The target is the acyl carrier protein from Mycoplasmatota.

Target sequence: MEANKLQEIIEKIQNFTKSKVTMDSAFEDLKIDSLSLAEIVFDLEDKYGVTVADEDLMKIKKVKDIEEVFDKTLGK

Starting antibody Fv (heavy chain H:, light chain L:, each numbered sequentially): VH: QVQLVQSGAEVKKPGASVKVSCKASGYLFIIFSMHWVRQAPGQGLEWMGRIETGSGDTKYAPRLQDRVTMTRDTSTSTVYMELSSLRSEDTAVYYCARSRRNNIAYWGQGTTVTVSS VL: DVVMTQSPLSLPVTLGQPASISCKSSQSLVHKYGPNALNWFQQRPGQSPRRLIYWASNLDSGVPDRFSGSGSGTDFTLKISRVEAEDVGVYYCMQHLQEPLTFGQGTRLEIK

Backbone model:
Amino acid sequence: MEANKLQEIIEKIQNFTKSKVTMDSAFEDLKIDSLSLAEIVFDLEDKYGVTVADEDLMKIKKVKDIEEVFDKTLGK
Amino acid sequence: QVQLVQSGAEVKKPGASVKVSCKASGYLFIIFSMHWVRQAPGQGLEWMGRIETGSGDTKYAPRLQDRVTMTRDTSTSTVYMELSSLRSEDTAVYYCARSRRNNIAYWGQGTTVTVSS
Amino acid sequence: DVVMTQSPLSLPVTLGQPASISCKSSQSLVHKYGPNALNWFQQRPGQSPRRLIYWASNLDSGVPDRFSGSGSGTDFTLKISRVEAEDVGVYYCMQHLQEPLTFGQGTRLEIK
Repeated sequence: MEANKLQEIIEKIQNFTKSKVTMDSAFEDLKIDSLSLAEIVFDLEDKYGVTVADEDLMKIKKVKDIEEVFDKTLGK
Repeated sequence: QVQLVQSGAEVKKPGASVKVSCKASGYLFIIFSMHWVRQAPGQGLEWMGRIETGSGDTKYAPRLQDRVTMTRDTSTSTVYMELSSLRSEDTAVYYCARSRRNNIAYWGQGTTVTVSS
Repeated sequence: DVVMTQSPLSLPVTLGQPASISCKSSQSLVHKYGPNALNWFQQRPGQSPRRLIYWASNLDSGVPDRFSGSGSGTDFTLKISRVEAEDVGVYYCMQHLQEPLTFGQGTRLEIK
């Protein structure tokens, strides 16, 4: 994933928490519930014009998992 | 796998109400929206509205908003659509359909509602 | 409301020949991020609609690659490179840029 896209993802997540967001941050530790996480992911789907597989969506626990899932979906 | 299973066919008289259920399985119910779309015999598709199953927030088509109510039960992963003050022109197949932010993908099998005297 | 207009409404096609269906919207379907909020659905006789194409050009999982979608802004096209018997049915475009969601009138594809 390009560095500017990764920065956009981190900034979007940062809007949902007062804690500092890093690639190793777990969404549970950021106090981001599954509705908020889904909103973040679905907004990125709209932005990239793609759809993440339901099974991959269920695996997202940490910020870096979003990068991995979108890299897979975009063919990387 | 995603499955949307709807309740069975209904026959109603004008002025009555109908409540159609749509039971979801195979995915995390609360993070998607459920839409209802109907199709009168020999006609095209008409969007009726949607419910955000996590929050319970609804949006209805303006033509129907005085007569339609959508609810959900998160404990059974089921969405309900109730249409009141039925008329003969409400005779249709009623579909539930799952979306991500209005990007509709998966459809239920449909529920035939017949409104006749 | 965004009006969706399909043409033709009736499309008889010889087996093995290509088919093309047009969908035009009364206003641009370009999402603020750039992709076009347009889906194509197939409804076989007696069945529920099935998504074929999402975001104007992405082929849905399990859909044969003889189907393709193209277009942007207000003009969109669904193509079938070689029509097969199982392609009989009605095809709908749908915009999902704004609520109310709206569909084209449908195009009935038949084998002649």

All structures and binding effects described here were computed, and none was measured.

### Mutant 1: L:Y54I + L:W55H

Two large aromatics were replaced: L:Tyr54, which lay against target Val50 and Thr51, and L:Trp55, which covered target Asp46 and Gly49. Predicted affinity fell relative to the start. The isoleucine only grazed Thr51 and the histidine kept just Gly49, suggesting that smaller side chains covered this stretch poorly.

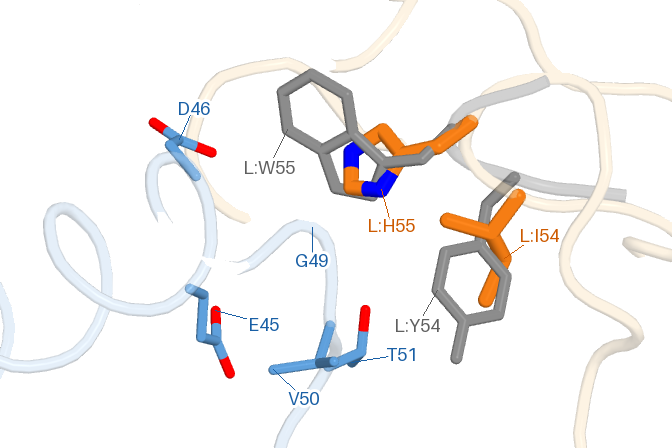
L:Y54I + L:W55H, with old side chains gray, new ones orange, and target residues including Asp46, Gly49, Val50 and Thr51 blue. These views use one predicted model apiece and draw its polar contacts as dashes; the text goes by what most predictions agree on, which may be fewer bonds.

### Mutant 2: H:F32R + L:P35E

Charged residues replaced H:Phe32, which touched target Phe42, and L:Pro35, which rested on target Gly49. Predicted affinity was far lower, and no reliable bound arrangement emerged. Charge may have suited these packing sites badly, but neither mutation was tested alone.

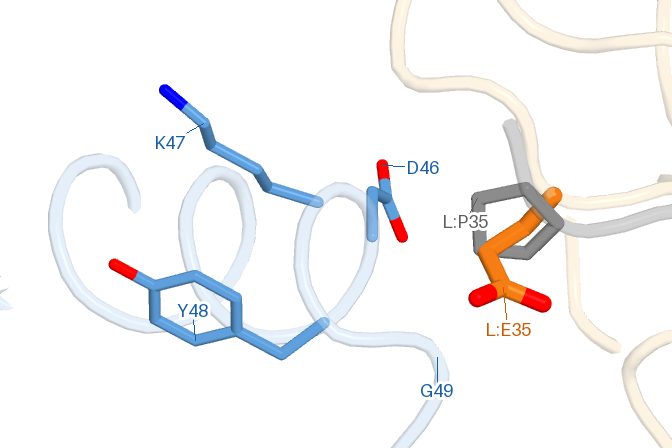
L:P35E with target Asp46 through Gly49.

### Mutant 3: H:I31V + H:G54Y

H:Ile31 touched target Leu35, Ala38 and Phe42, while H:Gly54 had no lasting contact. Predicted affinity was essentially unchanged, so the start remained the running best. Valine lost Phe42, tyrosine reached Leu35, and the contacts of H:Leu28 and H:Ile30 disappeared. Gains and losses may have cancelled.

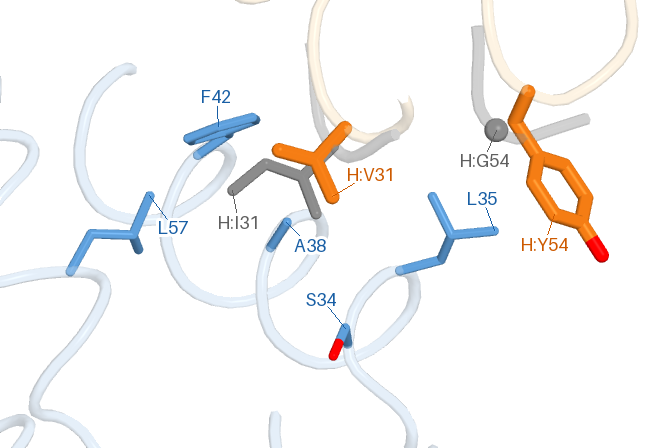
H:I31V + H:G54Y with target Leu35, Ala38 and Phe42.

### Mutant 4: H:R100G + H:R101L

Both of these CDR-H3 arginines leaned on target Phe42. H:Arg100 also formed salt bridges with target Glu45 and Asp54, and H:Arg101 with target Asp43 and Asp46. The mutant was predicted to bind much more weakly. It could not be placed confidently, plausibly because four salt bridges to an acidic surface were no longer possible.

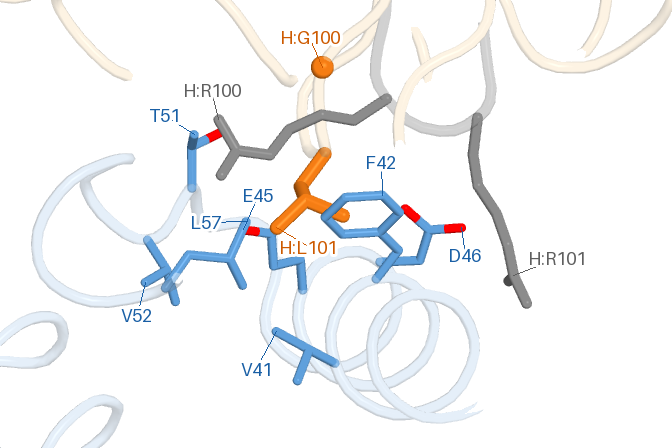
H:R100G + H:R101L overlaid on the earlier pose, with target Phe42, Glu45 and Asp46.

### Mutant 5: H:F32W + H:R101G

H:Phe32, beside target Phe42, was enlarged, and H:Arg101 lost the side chain bridging target Asp43 and Asp46. Predicted affinity decreased. The tryptophan met target Asp54 instead of Phe42, and the glycine made no stable contact. The missing salt bridges probably contributed.

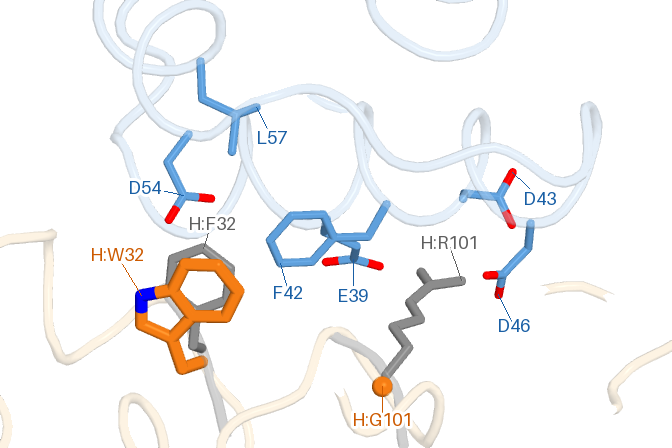
H:F32W + H:R101G with target Phe42, Asp43, Asp46 and Asp54.

### Mutant 6: H:F32Y + L:Y33R

H:Phe32 touched target Phe42, while L:Tyr33 hydrogen-bonded to target Asp43 and lay along Asp43, Asp46 and Lys47. Changing both was predicted to weaken binding. H:Tyr32 retained Phe42 and added a hydrogen bond to target Asp54. L:Arg33 lost Asp43 and brought positive charge near target Lys12, which seems the likelier cost.

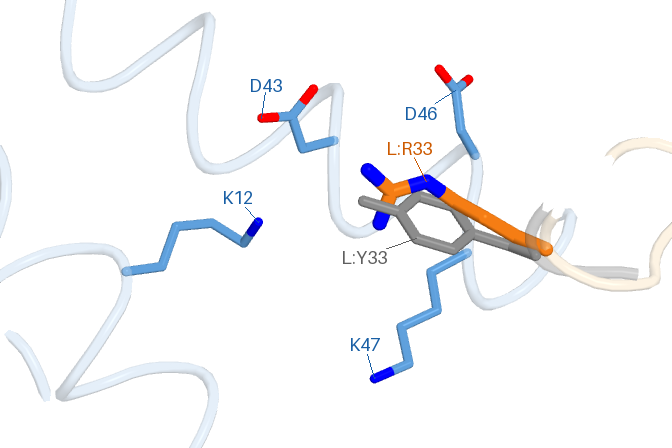
L:Y33R with target Lys12, Asp43, Asp46 and Lys47.

### Mutant 7: H:F32W + L:W55K

Tryptophan again replaced the phenylalanine on target Phe42, and lysine replaced the ring covering target Asp46 and Gly49. Predicted affinity fell sharply. The modelled complex was too uncertain to read contacts from, though a flexible lysine may be a poor substitute for a broad ring, even near an aspartate.

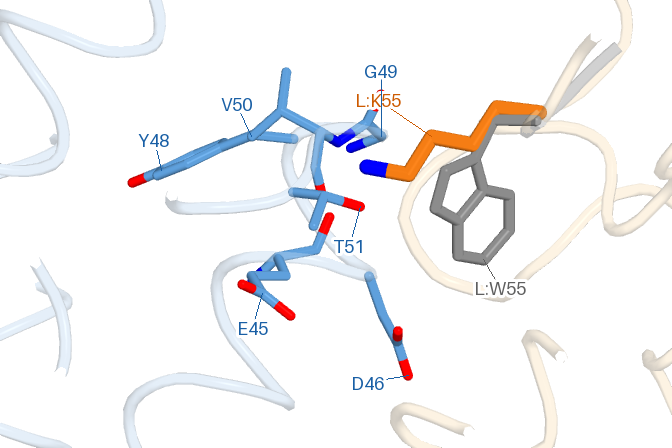
L:W55K overlaid on the earlier pose, with target Asp46, Gly49 and Val50.

### Mutant 8: H:R101N + L:Y33F

H:Arg101 paired with target Asp43 and Asp46, and L:Tyr33 hydrogen-bonded to Asp43. With both replaced, predicted affinity was lower. Asparagine hydrogen-bonded to both aspartates and the target Phe42 backbone, while phenylalanine touched only target Lys47. Neutral hydrogen bonds apparently could not make up for the lost charge and hydroxyl.

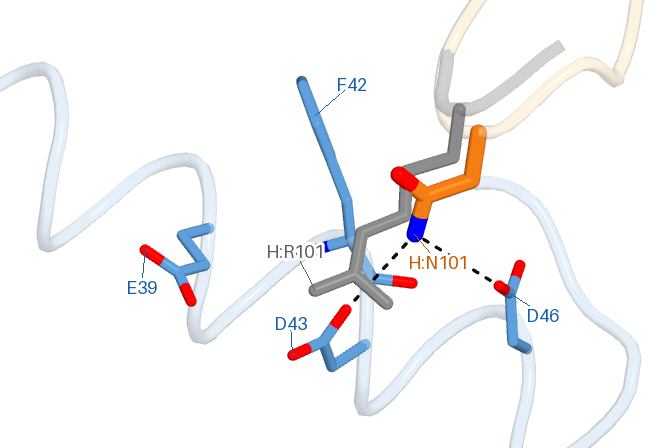
H:R101N with target Phe42, Asp43 and Asp46.

### Mutant 9: H:A105D

H:Ala105, in CDR-H3, made no persistent contact with the target. Predicted affinity rose with aspartate there, and this mutant became the running best. The new carboxylate sat near target Asp54, where like charges would ordinarily repel, so the contacts do not explain the gain.

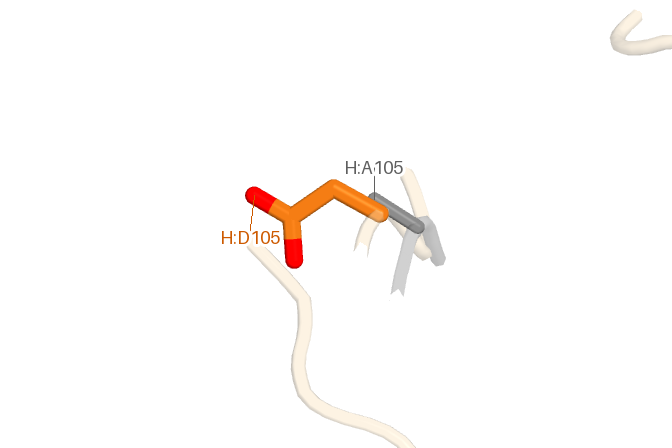
H:A105D, with no target residue near enough to draw.

### Mutant 10: H:R100N + L:P35W

H:Arg100 bridged target Glu45 and Asp54 and touched Phe42 and Thr51, while L:Pro35 sat on target Gly49. Predicted affinity was far lower than for the new running best. Asparagine kept Phe42 and hydrogen-bonded to Glu45. Tryptophan contacted target Tyr48, Gly49 and the Lys47 backbone, but the lost salt bridges probably outweighed these contacts.

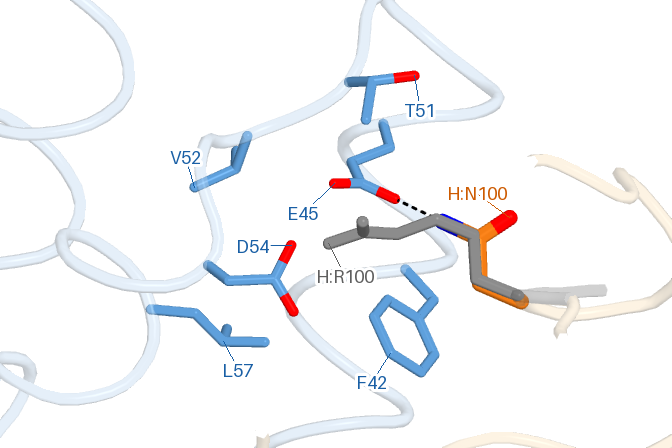
H:R100N with target Phe42, Glu45, Thr51 and Asp54.

### Mutant 11: H:R100K

This single mutation kept the positive charge of H:Arg100, which spanned target Glu45 and Asp54. Predicted affinity decreased. Lysine held the Glu45 salt bridge, touched target Phe42 and hydrogen-bonded to the target Val52 backbone, but lost Asp54 and Thr51. Arginine's wider guanidinium group is likely what engaged both acids at once.

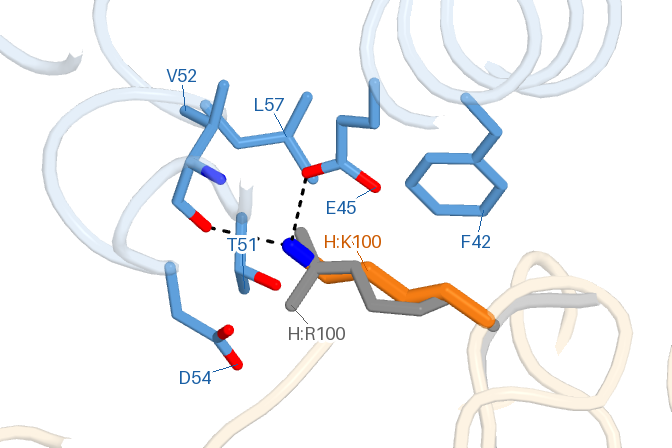
H:R100K with target Phe42, Glu45, Val52 and Asp54.

### Mutant 12: H:R101I + L:P35S

Isoleucine replaced the arginine engaging target Phe42, Asp43 and Asp46, and serine replaced the proline on target Gly49. The mutant was predicted to bind more weakly. H:Ile101 kept only Phe42, and L:Ser35 just brushed Asp46. Hydrophobic contact seems to be only part of what the arginine supplied.

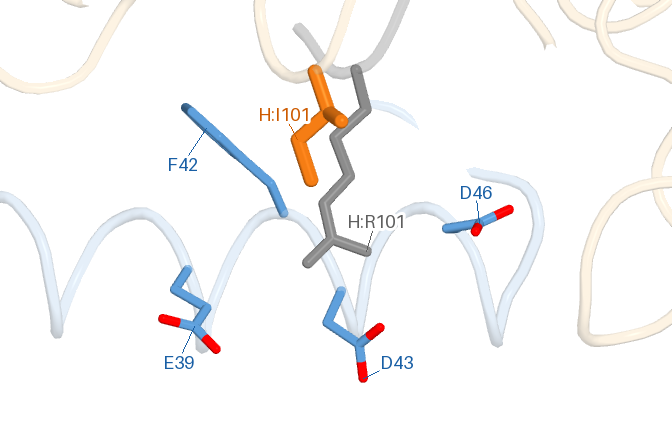
H:R101I with target Phe42, Asp43 and Asp46.

### Mutant 13: H:E52S + L:P35S

Serines replaced H:Glu52, which had no regular target partner, and L:Pro35, on target Gly49. Predicted affinity fell. H:Ser52 still had no partner, while L:Ser35 hydrogen-bonded to the backbone of target Asp46 and Gly49. The added bonds do not explain a loss, though proline's rigidity or an indirect role of H:Glu52 might.

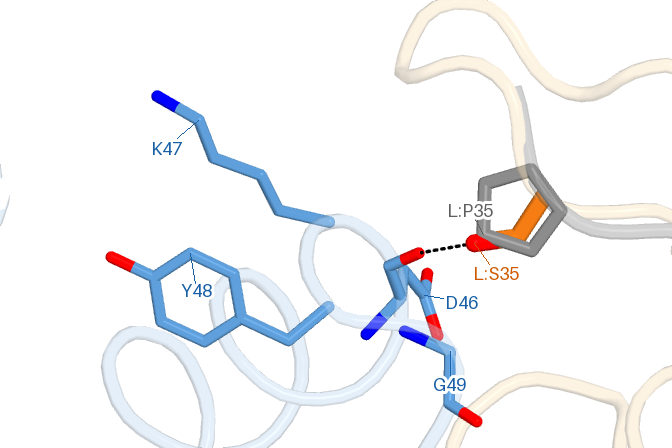
L:P35S with target Asp46 through Gly49.

### Mutant 14: H:R100E + L:Y54L

This pair reversed the charge that bridged target Glu45 and Asp54 and removed the ring on target Val50 and Thr51. Predicted affinity decreased steeply. H:Glu100 still touched target Phe42 but sat close to Glu45, and L:Leu54 scarcely reached Val50 and Thr51. Repulsion and poorer packing probably combined.

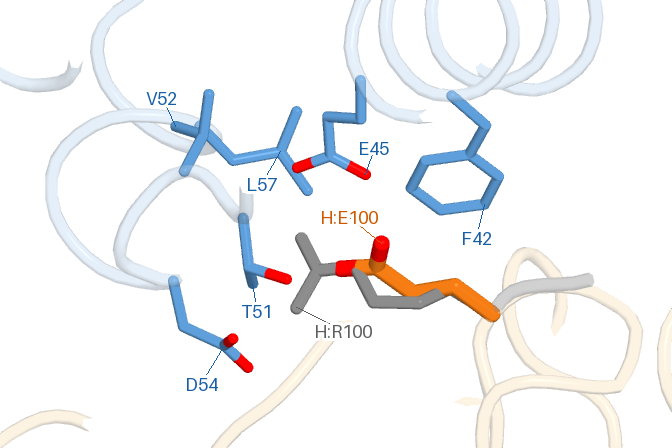
H:R100E with target Phe42, Glu45 and Asp54.

### Mutant 15: L:Y33Q

Glutamine replaced L:Tyr33, which lay across target Asp43, Asp46 and Lys47. The mutation was predicted to weaken binding. Only the Lys47 contact survived, and H:Arg101 also stopped packing against Asp43. Together with mutants 6 and 8, this suggests that tyrosine's ring positions its hydroxyl for Asp43.

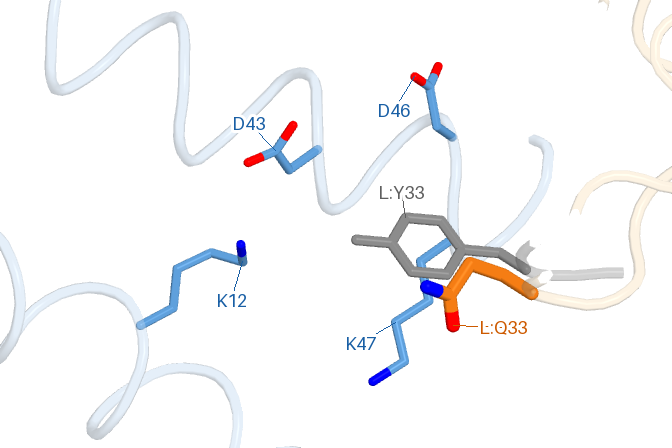
L:Y33Q with target Asp43, Asp46 and Lys47.

### Mutant 16: H:R101Y + L:P35Y

Tyrosines replaced H:Arg101, the partner of target Asp43 and Asp46, and L:Pro35, beside target Gly49. Predicted affinity was much lower. No dependable pose was found, so lost charge and added bulk are only possible causes.

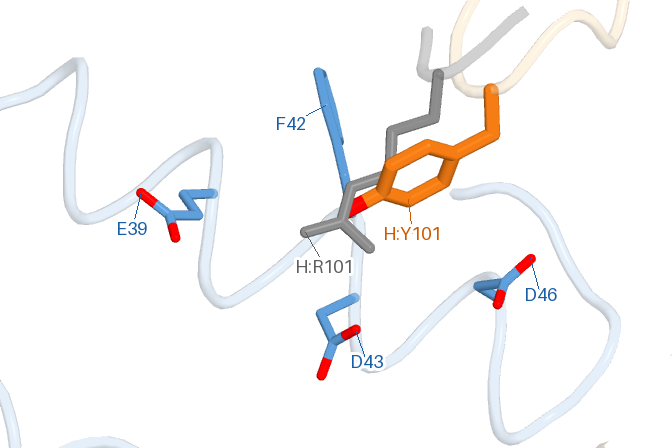
H:R101Y with target Phe42, Asp43 and Asp46.

### Mutant 17: H:T53I + L:L29V

Neither H:Thr53 in CDR-H2 nor L:Leu29 in CDR-L1 consistently touched the target. Predicted affinity increased, and both mutations joined H:A105D in the running best. The new residues made no stable contact either, but L:His31 now rested on target Asp46. A subtle loop adjustment is possible, and neither mutation can be credited alone.

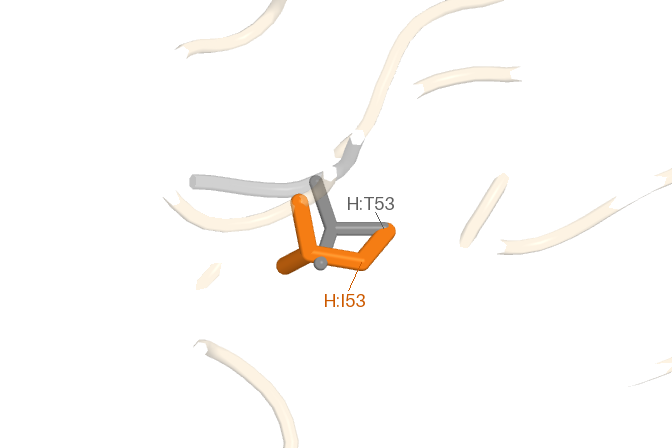
H:T53I, with no target residue within drawing range.

### Mutant 18: L:H31N + L:D60E

L:His31 lay against target Asp46, whereas L:Asp60 in CDR-L2 had no lasting contact. The double mutant was predicted to bind more tightly and became the running best. L:Asn31 hydrogen-bonded to the Asp46 backbone, while L:Glu60 remained without a partner. That bond is a plausible reason, although the mutations were not separated.

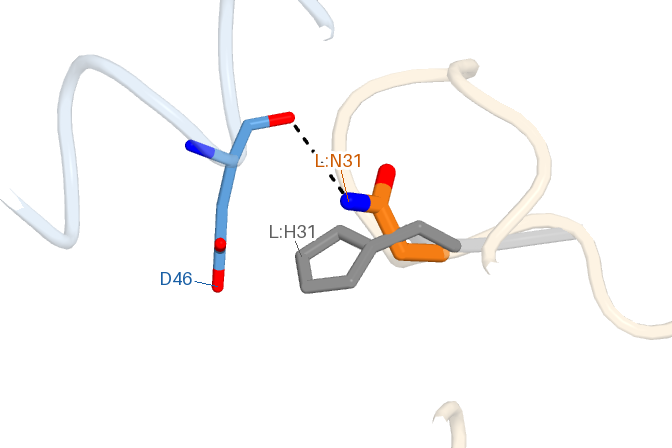
L:H31N with target Asp46.

### The overall best and what the predictions favor

Mutant 18 was the overall best, carrying H:T53I + H:A105D + L:L29V + L:H31N + L:D60E. Its predicted affinity was far higher than the start's, and its interface was modelled with confidence.

Final sequence: VH: QVQLVQSGAEVKKPGASVKVSCKASGYLFIIFSMHWVRQAPGQGLEWMGRIEIGSGDTKYAPRLQDRVTMTRDTSTSTVYMELSSLRSEDTAVYYCARSRRNNIDYWGQGTTVTVSS VL: DVVMTQSPLSLPVTLGQPASISCKSSQSVVNKYGPNALNWFQQRPGQSPRRLIYWASNLESGVPDRFSGSGSGTDFTLKISRVEAEDVGVYYCMQHLQEPLTFGQGTRLEIK

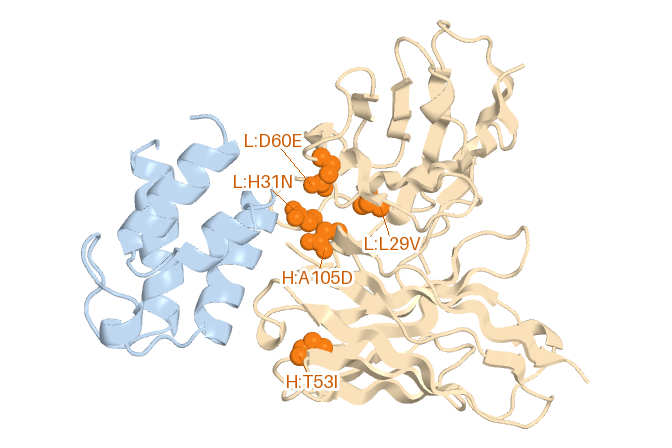
The final complex, with the target pale blue, the binder pale orange and side chains that differ from the start as orange spheres.

The predictions favor arginines facing the acids around target Phe42: H:Arg100 for Glu45 and Asp54, and H:Arg101 for Asp43 and Asp46. H:Arg98, never varied, also paired with Asp54. Hydrophobic H:Leu28, H:Ile30, H:Ile31 and H:Phe32 covered target Met58, Leu35, Ala38 and Phe42.

On the light chain, they favor L:Tyr33 for hydrogen bonds to target Asp43 and Lys12, with compact L:Pro35 and aromatic L:Tyr54 and L:Trp55 along target Asp46 through Thr51. The amides of L:Asn31 and L:Asn58 suit the backbone there. Much of this evidence came from paired mutations, so it is firmest for H:Arg100 and L:Tyr33.

The predictions argue against replacing either central arginine, shrinking the light-chain aromatics, or putting charge into packing sites. They favor keeping that core and varying the positions around it, since every retained mutation lay outside the starting contacts.